Our target is a NUDIX hydrolase from Candidatus Woesearchaeota archaeon, and the sequence we work with may be just one domain of it.

Target sequence: MPPRSELPLRLNCEGYFLDQKGYILAQDSGKGYLLFPGGGIEPGEPAEKAILRETIEETGAVVTNLVFLGMLKVRWGPTWAKTEKQRQRYQHYQGDEMHFFTGTIVYFDTLQSEEDSWGGQKLMPLQEAITFLERQPHTPEEQAYRAAQLQYLKSLVKINGIWDVHKNP

Starting binder: MSKIIEEFYKSLSPEEREILEKALKEPSEENIEKIFRIAKEYGPRYLVALLKYFIRKGYSDLVYKVIQKIFP

Predicted complex (target, then binder):
């Protein structure tokens, strides 16, 4: 078996998408963390297409005007895997390469669909999501990822309230 | 095929059914755009169900292109 330092990072994406009222696509997992749209980037797939695809599949929302927020490399420690699927993933990857996006919700089915991965409420006020992340306990292993989530959400308060960034190149 | 797409099919006119059938059988940018515009007018449930269907069939590239046309 190759050493962990030689294993690739799993390409991954996550998005923070607001409606016109300042509500964000997010869901309380019931396990002490928030779910945001995202998932694995497929081989040869640009990250922008991946986040569009994952958002439709998980939430039924259509997003456009994607803006890349940043990238974070996260390496998993020996206690990261909690499920059999995660243990299999741990054997093939040393961690995640997370690609983060924001953008605009342009179409959304507000009715519950049995085909969505997310059941229940799919939107919450942005400030509620920020407060949740501020109060969420983290392991040391999670700190960089959770800090990035919080930083990006906080940055949306200014963008959503002040300027249309598409008009200022 | 999803229950929602079957419901959509039943609500369509004969001409619209032909458009849906063609998009399912021969998924091209033109065929997908035609049925997506029809579904958009019928309701969000139907368009979203079609988006998911074509993504799951491996047509994410075409879906992305058509979304850019419909929601400029």
């Amino acid at each position: 078996m190759p050493p962990r330092s030689e294993l690739p990072l799993r390409l991954n994406c996550e998005g923070y998408f607001l409606d016109q009222k300042g509500y964000i696509l997010a869901q309380d997992s019931g396990k002490g963390y928030l779910l945001f749209p995202g998932g694995g980037i497929e081989p040869g797939e640009p990250a922008e297409k991946a986040i569009l695809r994952e958002t439709i599949e998980e939430t039924g929302a259509v997003v456009t005007n994607l803006v890349f927020l940043g990238m974070l490399k996260v390496r998993w420690g020996p206690t990261w895997a909690k499920t059999e699927k995660q243990r299999q993933r741990y054997q093939h990857y040393q961690g995640d390469e997370m690609h983060f996006f924001t953008g605009t919700i342009v179409y959304f089915d507000t009715l519950q669909s049995e085909e969505d991965s997310w059941g229940g409420q799919k939107l919450m006020p942005l400030q509620e999501a920020i407060t949740f992340l501020e109060r969420q306990p983290h392991t040391p292993e999670e700190q960089a990822y959770r800090a990035a989530q919080l930083q990006y959400l906080k940055s949306l308060v200014k963008i959503n309230g002040i300027w249309d960034v598409h008009k200022n190149p | 095929m999803s229950k929602i797409i079957e419901e959509f099919y039943k609500s369509l006119s004969p001409e619209e059914r032909e458009i849906l059938e063609k998009a399912l059988k021969e998924p091209s940018e033109e065929n997908i755009e035609k049925i997506f515009r029809i579904a958009k007018e019928y309701g969000p449930r139907y368009l979203v169900a079609l988006l998911k269907y074509f993504i799951r069939k491996g047509y994410s590239d075409l879906v992305y292109k058509v979304i850019q046309k419909i929601f400029p």

Every structure here is computed, and so is every effect, judged by how a structure prediction model rates the interface; nothing has been measured.

## Design 1: K40W, Y64F, F71L

Three replacements come together: K40W in helix 3, Y64F in helix 5 and F71L in the loop at the binder's C-terminal end. In the starting design, K40 and F71 both rest against the target's Y107, with F71 also reaching V106, while Y64 covers the target's K49 and L52. With K40W, Y64F and F71L, the overall complex is predicted to be far more loosely bound. The model finds no trustworthy placement, so there are no new contacts to read. F71L gives up a nonpolar aromatic ring beside Y107, which may be part of the cost. The starting design stays our working design.

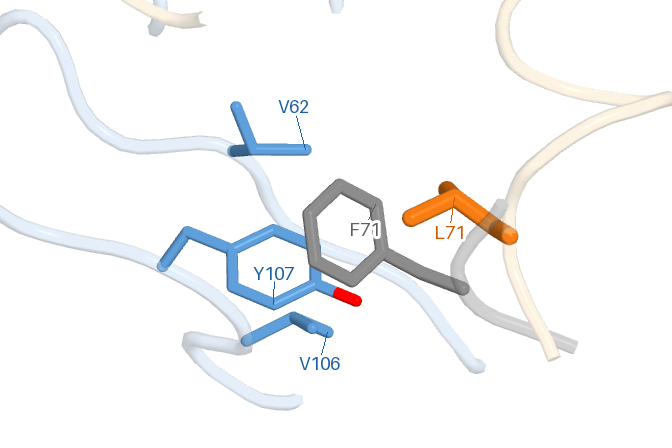
Close-up of F71L, with the old side chain in gray, the new one in orange and the target's V62, V106 and Y107 in blue. Throughout, dashed lines are the polar contacts of just the one model drawn; only those that persist from model to model count as bonds in the text.

## Design 2: V48I, S60R

Now V48I in helix 4 and S60R in helix 5. V48 packs against the target's G60 and Y107; S60 only brushes the target's R53. It is the V48I, S60R variant whose binding is assessed here, and that binding is predicted to be much stronger than that of the working design. I48 now touches G60 and D109. R60 forms salt bridges with the target's E42 and E45, though it also sits near R53, a like charge. Nearby, Y64 gains a hydrogen bond to E45 and contact with R53, while I55 loses E57 and D61 loses its salt bridge with K49. The likeliest reason is the new pairing of opposite charges at R60, but the two replacements are not separated. Both carry forward.

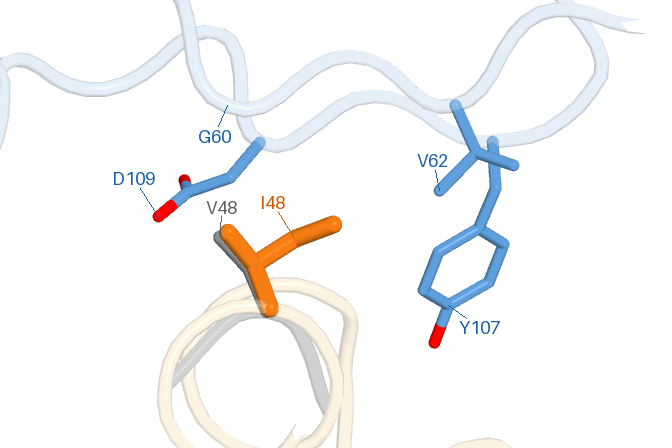
Close-up of V48I beside the target's G60, V62, Y107 and D109.

## Design 3: I48L, F71H

This design brings I48L and F71H. In the working design, I48 lies against the target's G60 and D109, and F71 against V62, V106 and Y107. The I48L, F71H variant shows much poorer predicted binding. Its placement on the target is too uncertain to give contacts. Histidine is more polar than phenylalanine, so it may suit the greasy patch of V62 and V106 less well. I48L could equally be to blame. We keep the working design.

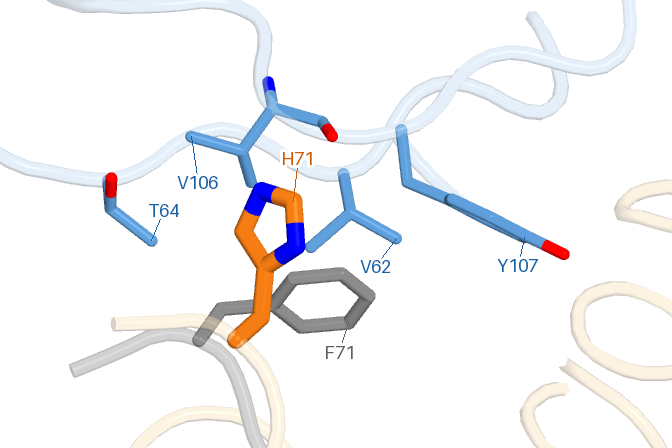
Close-up of F71H, laid onto the earlier design's pose, with the target's V62, T64, V106 and Y107.

## Design 4: K40A, L51R, Y64P

Three replacements again: K40A, L51R and Y64P. K40 packs on the target's Y107 and hydrogen-bonds to it through its own backbone. L51, in helix 4, packs on the target's I56. Y64 hydrogen-bonds to E45 and covers K49, L52 and R53. For the K40A, L51R, Y64P variant, the predicted binding affinity declines sharply. No reliable pose emerges. Proline fits poorly inside a helix, so Y64P may disturb helix 5 itself, though the other two changes could also contribute. None is carried forward.

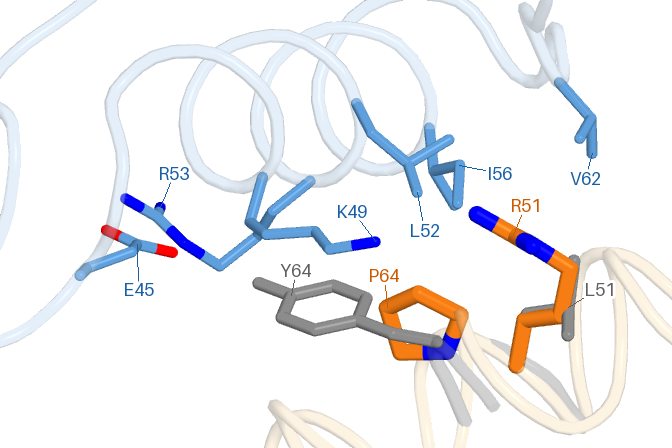
Close-up of Y64P and L51R, laid onto the earlier design's pose, near the target's E45, K49, L52, R53, I56 and V62.

## Design 5: K40E, L47F

Here we have K40E in helix 3 and L47F in helix 4. Both old residues pack on the target's Y107, and K40 adds its backbone hydrogen bond there. Applied to this binder, K40E and L47F are predicted to be strongly detrimental to binding the target. Once more the model cannot settle the complex. L47F adds bulk right against Y107 and may crowd it, but K40E reverses a charge at the same spot, and we can't tell the two apart. The working design is unchanged.

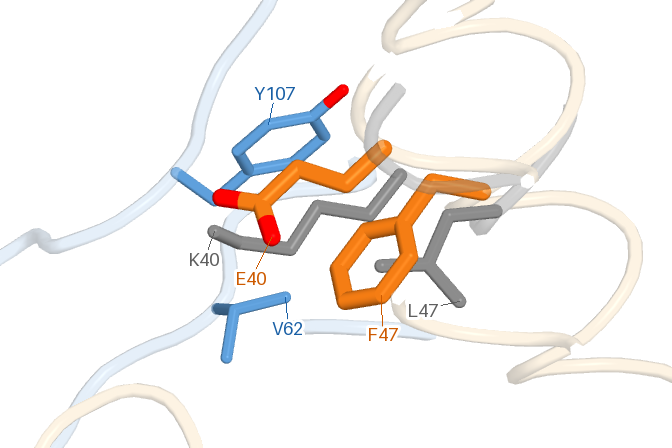
Close-up of K40E and L47F around the target's V62 and Y107.

## Design 6: I4R, P44S, I55L

Next come I4R in helix 1, and P44S and I55L in helix 4. I4 packs on the target's E115, P44 on Y107 and D109, and I55 on R53 and I56. With I4R, P44S and I55L, the overall complex is predicted to be about as tightly bound as before. R4 makes a salt bridge with the target's D109. S44 keeps both of P44's neighbors, and its backbone hydrogen-bonds to Y107, while the binder's G43 loses a similar backbone bond. L55 still covers R53 and I56. Gains and losses may simply cancel. The working design stays as it was, without these three.

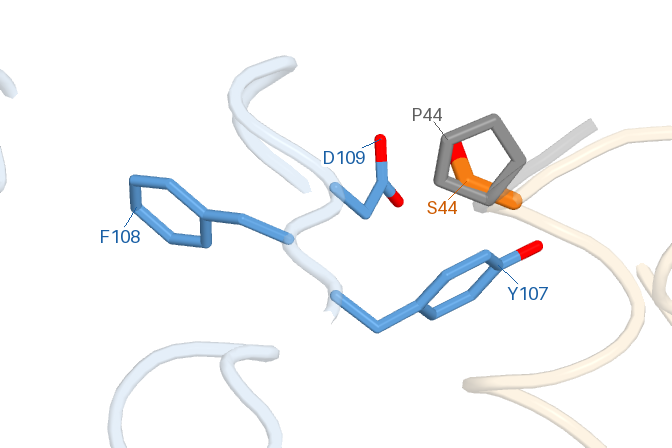
Close-up of P44S beside the target's Y107, F108 and D109.

## Design 7: A39W, P44F

Now A39W in helix 3 and P44F in helix 4. A39 makes only light contact with the target's Y107, while P44 packs on Y107 and D109. It is the A39W, P44F variant whose binding is assessed here, and that binding is predicted to be far weaker than that of the working design. We get no dependable contacts. Two large aromatic side chains replace two small ones close to Y107, so crowding is a reasonable guess. Neither is kept.

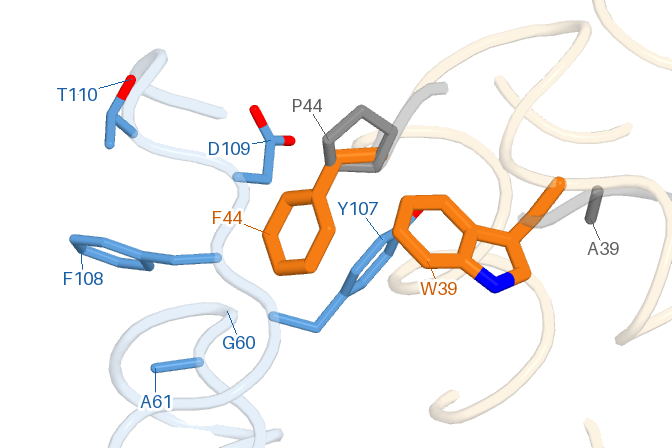
Close-up of P44F and A39W, laid onto the earlier design's pose, with the target's G60, A61, Y107, F108, D109 and T110.

## Design 8: K3R, L47D

This design has K3R in helix 1 and L47D in helix 4. K3 lies only loosely near the target's E115; L47 packs on Y107. The K3R, L47D variant shows much poorer predicted binding, and the model offers no clear placement. K3R keeps its positive charge, whereas L47D puts a negative charge where a nonpolar side chain met an aromatic ring. That makes L47D the likelier problem, though not a proven one. The working design stands.

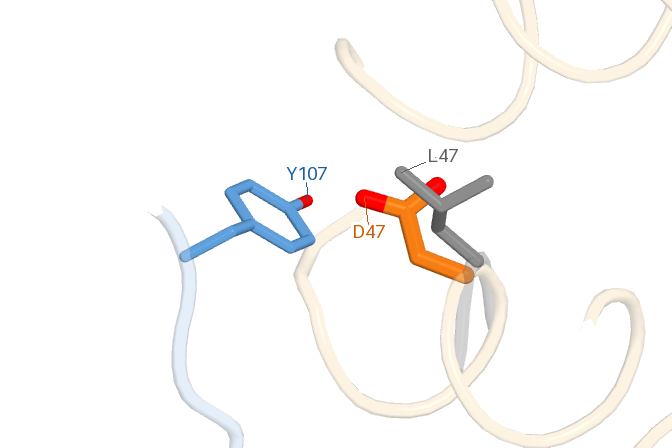
Close-up of L47D, laid onto the earlier design's pose, beside the target's Y107.

## Design 9: I55V, Y64R

Here the replacements are I55V and Y64R. I55 packs on the target's R53 and I56. Y64 hydrogen-bonds to E45 and covers K49, L52 and R53. For the I55V, Y64R variant, the predicted binding affinity declines sharply. The interface can't be read with any confidence. Y64R brings a positive charge toward the target's K49 and R53, which are also positive, so repulsion may play a part. Both are dropped.

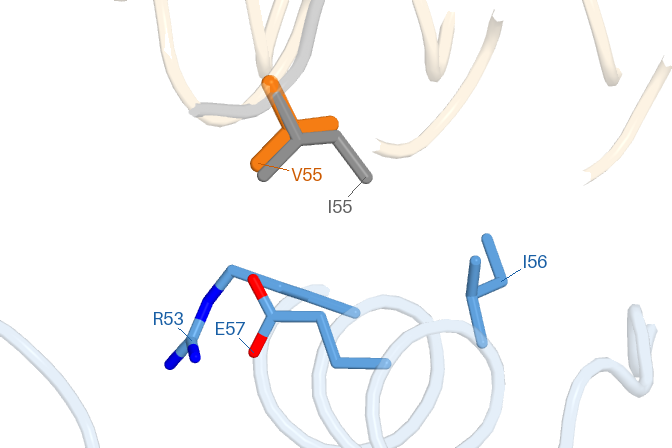
Close-up of I55V, laid onto the earlier design's pose, near the target's R53, I56 and E57.

## Design 10: I4R, P44S, L47A

I4R and P44S return from design 6, this time with L47A and with I55 left in place. As before, I4 packs on the target's E115, P44 on Y107 and D109, and L47 on Y107. Applied to this binder, I4R, P44S and L47A are predicted to be beneficial for binding the target. R4 now lies loosely near L111, Q112, S113 and E115. S44 keeps its contacts, A47 still touches Y107, and I55 regains E57. The backbone hydrogen bonds from K40 and G43 to Y107 are gone. The smaller alanine may ease crowding at Y107, but no variant isolates it. All three join the working design.

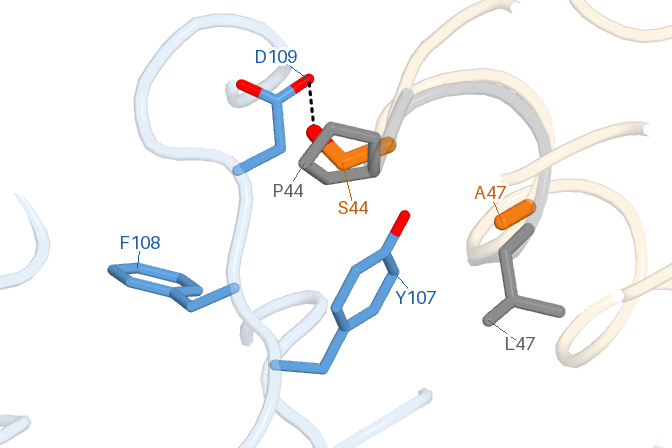
Close-up of P44S and L47A beside the target's Y107, F108 and D109.

## Design 11: K3Q, I55Y

Next, K3Q and I55Y. K3 sits loosely by the target's E115, and I55 packs on R53, I56 and E57. With K3Q and I55Y, the overall complex is predicted to be far more loosely bound. This time there are contacts to read. Q3 stays near E115, and Y55 keeps R53 and I56 but loses E57. Y64 loses its hydrogen bonds to E45 and to the backbone of K49, along with its contact with R53. R60 gains R53, and D61 regains its salt bridge with K49. The bulkier Y55 may disturb its surroundings, but these shifts don't fully explain so large a drop. We set both aside.

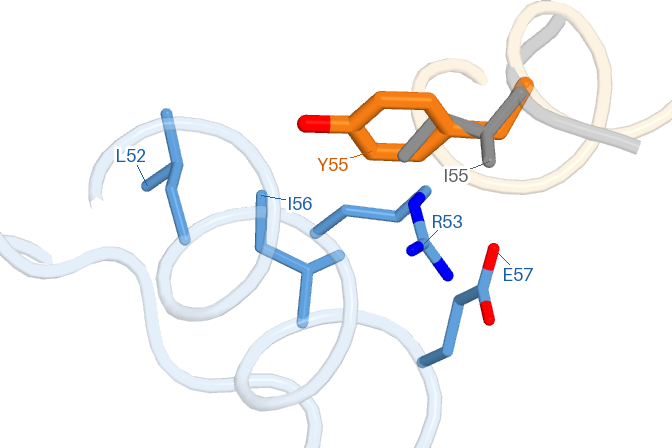
Close-up of I55Y with the target's L52, R53, I56 and E57.

## Design 12: S44G, R45K, A47S

Three neighbors in helix 4 change: S44G, R45K and A47S. S44 packs on the target's Y107 and D109, R45 merely grazes D109, and A47 packs on Y107. It is the S44G, R45K, A47S variant whose binding is assessed here, and that binding is predicted to be far weaker than that of the working design. No convincing pose comes back. Glycine makes a helix more flexible, so S44G may loosen this stretch, though the three can't be untangled. The working design holds.

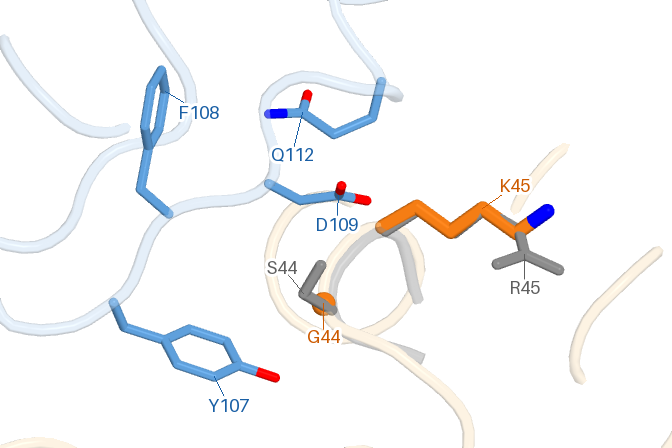
Close-up of S44G and R45K, laid onto the earlier design's pose, near the target's Y107, F108, D109 and Q112.

## Design 13: I55L, Y64W

I55L comes back, now with Y64W. I55 packs on the target's R53, I56 and E57. Y64 hydrogen-bonds to E45 and to the backbone of K49, and covers K49, L52 and R53. The I55L, Y64W variant shows better predicted binding. L55 keeps R53 and I56. W64 gives up the hydrogen bonds and R53, but covers E48, K49, L52 and L66, and D61 regains its salt bridge with K49. Tryptophan's larger nonpolar surface may be what helps, though I55L changes alongside it. Both carry forward.

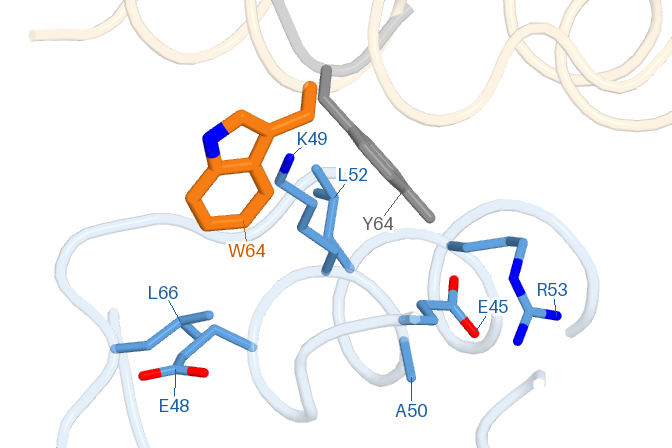
Close-up of Y64W among the target's E45, E48, K49, A50, L52, R53 and L66.

## Design 14: I48V, L51A, V63S

This design combines I48V, L51A and V63S. I48 packs on the target's G60, Y107 and D109, and L51 on I56. V63, in helix 5, has no steady contact with the target. For the I48V, L51A, V63S variant, the predicted binding affinity declines sharply, and the pose is lost. I48V and L51A both trim nonpolar side chains that face the target, so gaps in the packing may be the cause. We return to the working design.

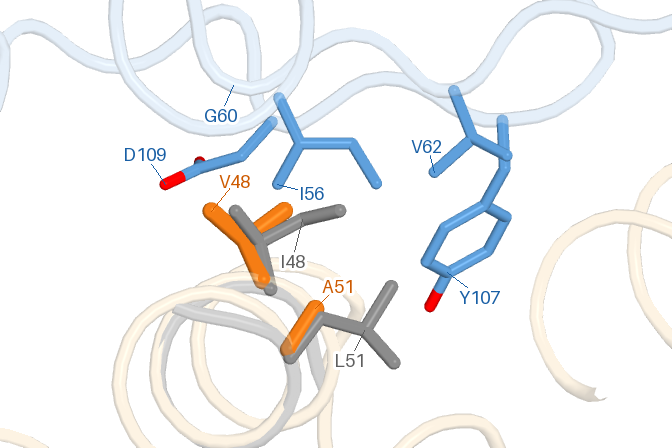
Close-up of I48V and L51A, laid onto the earlier design's pose, with the target's I56, G60, V62, Y107 and D109.

## Design 15: A47V, L55M, I67A

Now A47V, L55M and I67A. A47 packs on the target's Y107, L55 on R53 and I56, and I67, in helix 5, on V62. Applied to this binder, A47V, L55M and I67A are predicted to be strongly detrimental to binding the target. The model gives no firm arrangement. I67A removes much of the nonpolar side chain resting on V62, one plausible loss among three changes. Nothing is carried forward.

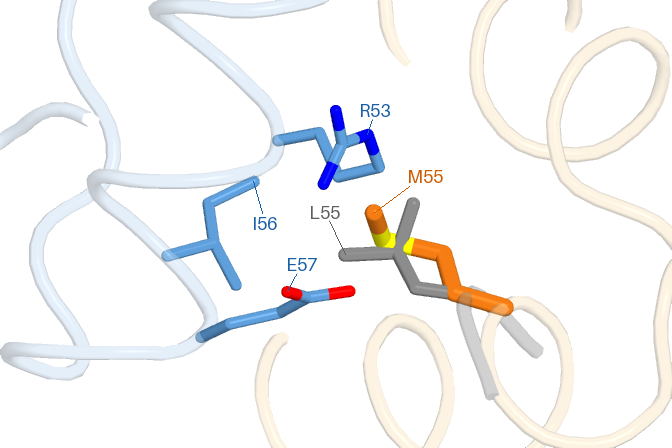
Close-up of L55M beside the target's R53, I56 and E57.

## Design 16: R4S, R45W, K52L

Here we replace three positive residues: R4S, R45W and K52L. R4 forms a salt bridge with the target's D109, R45 lies lightly against D109 and L111, and K52 packs on I56 and pairs with D116. With R4S, R45W and K52L, the overall complex is predicted to be far more loosely bound. Its geometry can't be trusted. K52L gives up the charge that pairs with D116, a likely but unisolated cost. The working design stays.

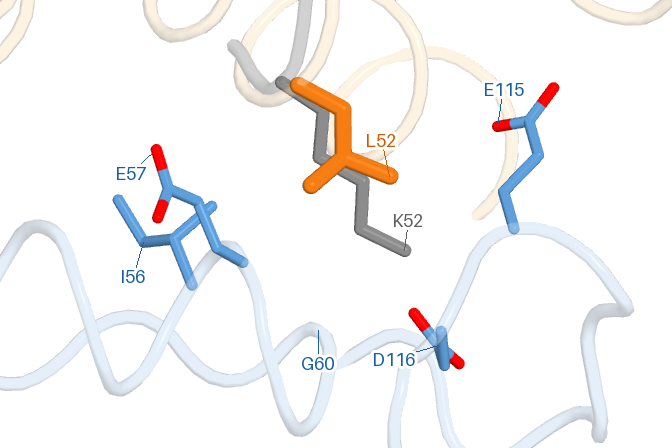
Close-up of K52L, laid onto the earlier design's pose, near the target's I56, E57, G60, E115 and D116.

## Design 17: R45K, V63E

Finally, R45K and V63E. R45 touches the target's D109 and L111 only lightly, and V63 has no steady target contact. It is the R45K, V63E variant whose binding is assessed here, and that binding is predicted to be far weaker than that of the working design. Again no pose holds up. The old contacts don't explain this. Perhaps V63E puts a charge where the binder's own fold wants a nonpolar side chain. Neither is kept.

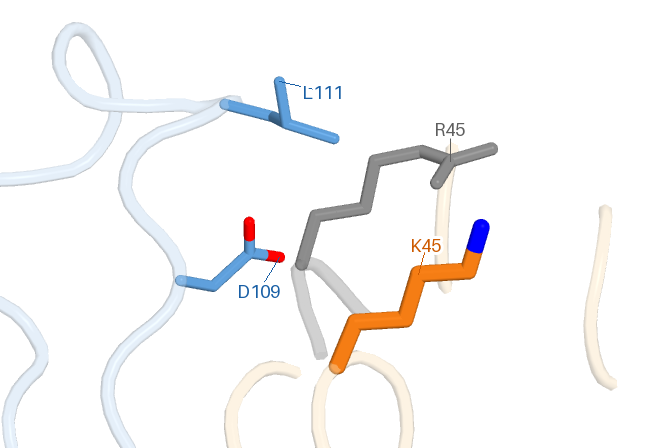
Close-up of R45K with the target's D109 and L111.

## What this target wants from a binder

The best design overall is the one from design 13. It carries V48I, S60R, I4R, P44S, L47A, I55L and Y64W, and it is predicted to bind far more strongly than the start.

Final binder: MSKRIEEFYKSLSPEEREILEKALKEPSEENIEKIFRIAKEYGSRYAIALLKYFLRKGYRDLVWKVIQKIFP

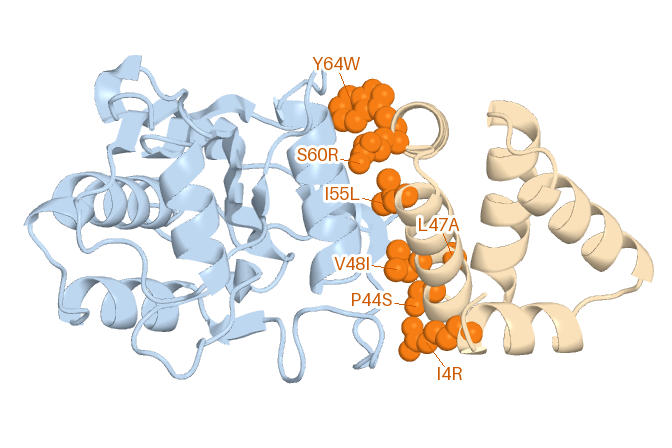
The whole final complex, with the target in pale blue, the binder in pale orange and the side chains that differ from the start shown as orange spheres.

The predictions favor a snug, mostly nonpolar surface around the target's Y107. At position 47, a small nonpolar alanine serves well; phenylalanine, aspartate, serine and valine all appear in designs that fall. Position 44 accepts proline or serine, but not, it seems, phenylalanine or glycine. Isoleucine at 48 and phenylalanine at 71 look worth keeping, as does K40, since every design that replaces one of them fares far worse.

Along the target's I56, L52 and V62, the predictions favor leucine at 51, isoleucine or leucine at 55, tryptophan at 64 and isoleucine at 67. At 64, phenylalanine, proline and arginine all sit in failed designs.

Around this core, charge matters. R60 pairs with the target's E45, K52 with D116, D61 with K49 and R4 with D109. The evidence for R4 is softer, because isoleucine also works there in the earlier designs.

What to avoid, then, is bulk or charge pressed against Y107, and positive charge at 64, near the target's K49 and R53. Take care, too, with R45 and V63, which touch the target little or not at all, yet every design that changes them falls. Most replacements came in groups, so these are leanings rather than proofs, and whether any of these binders really binds is still unknown.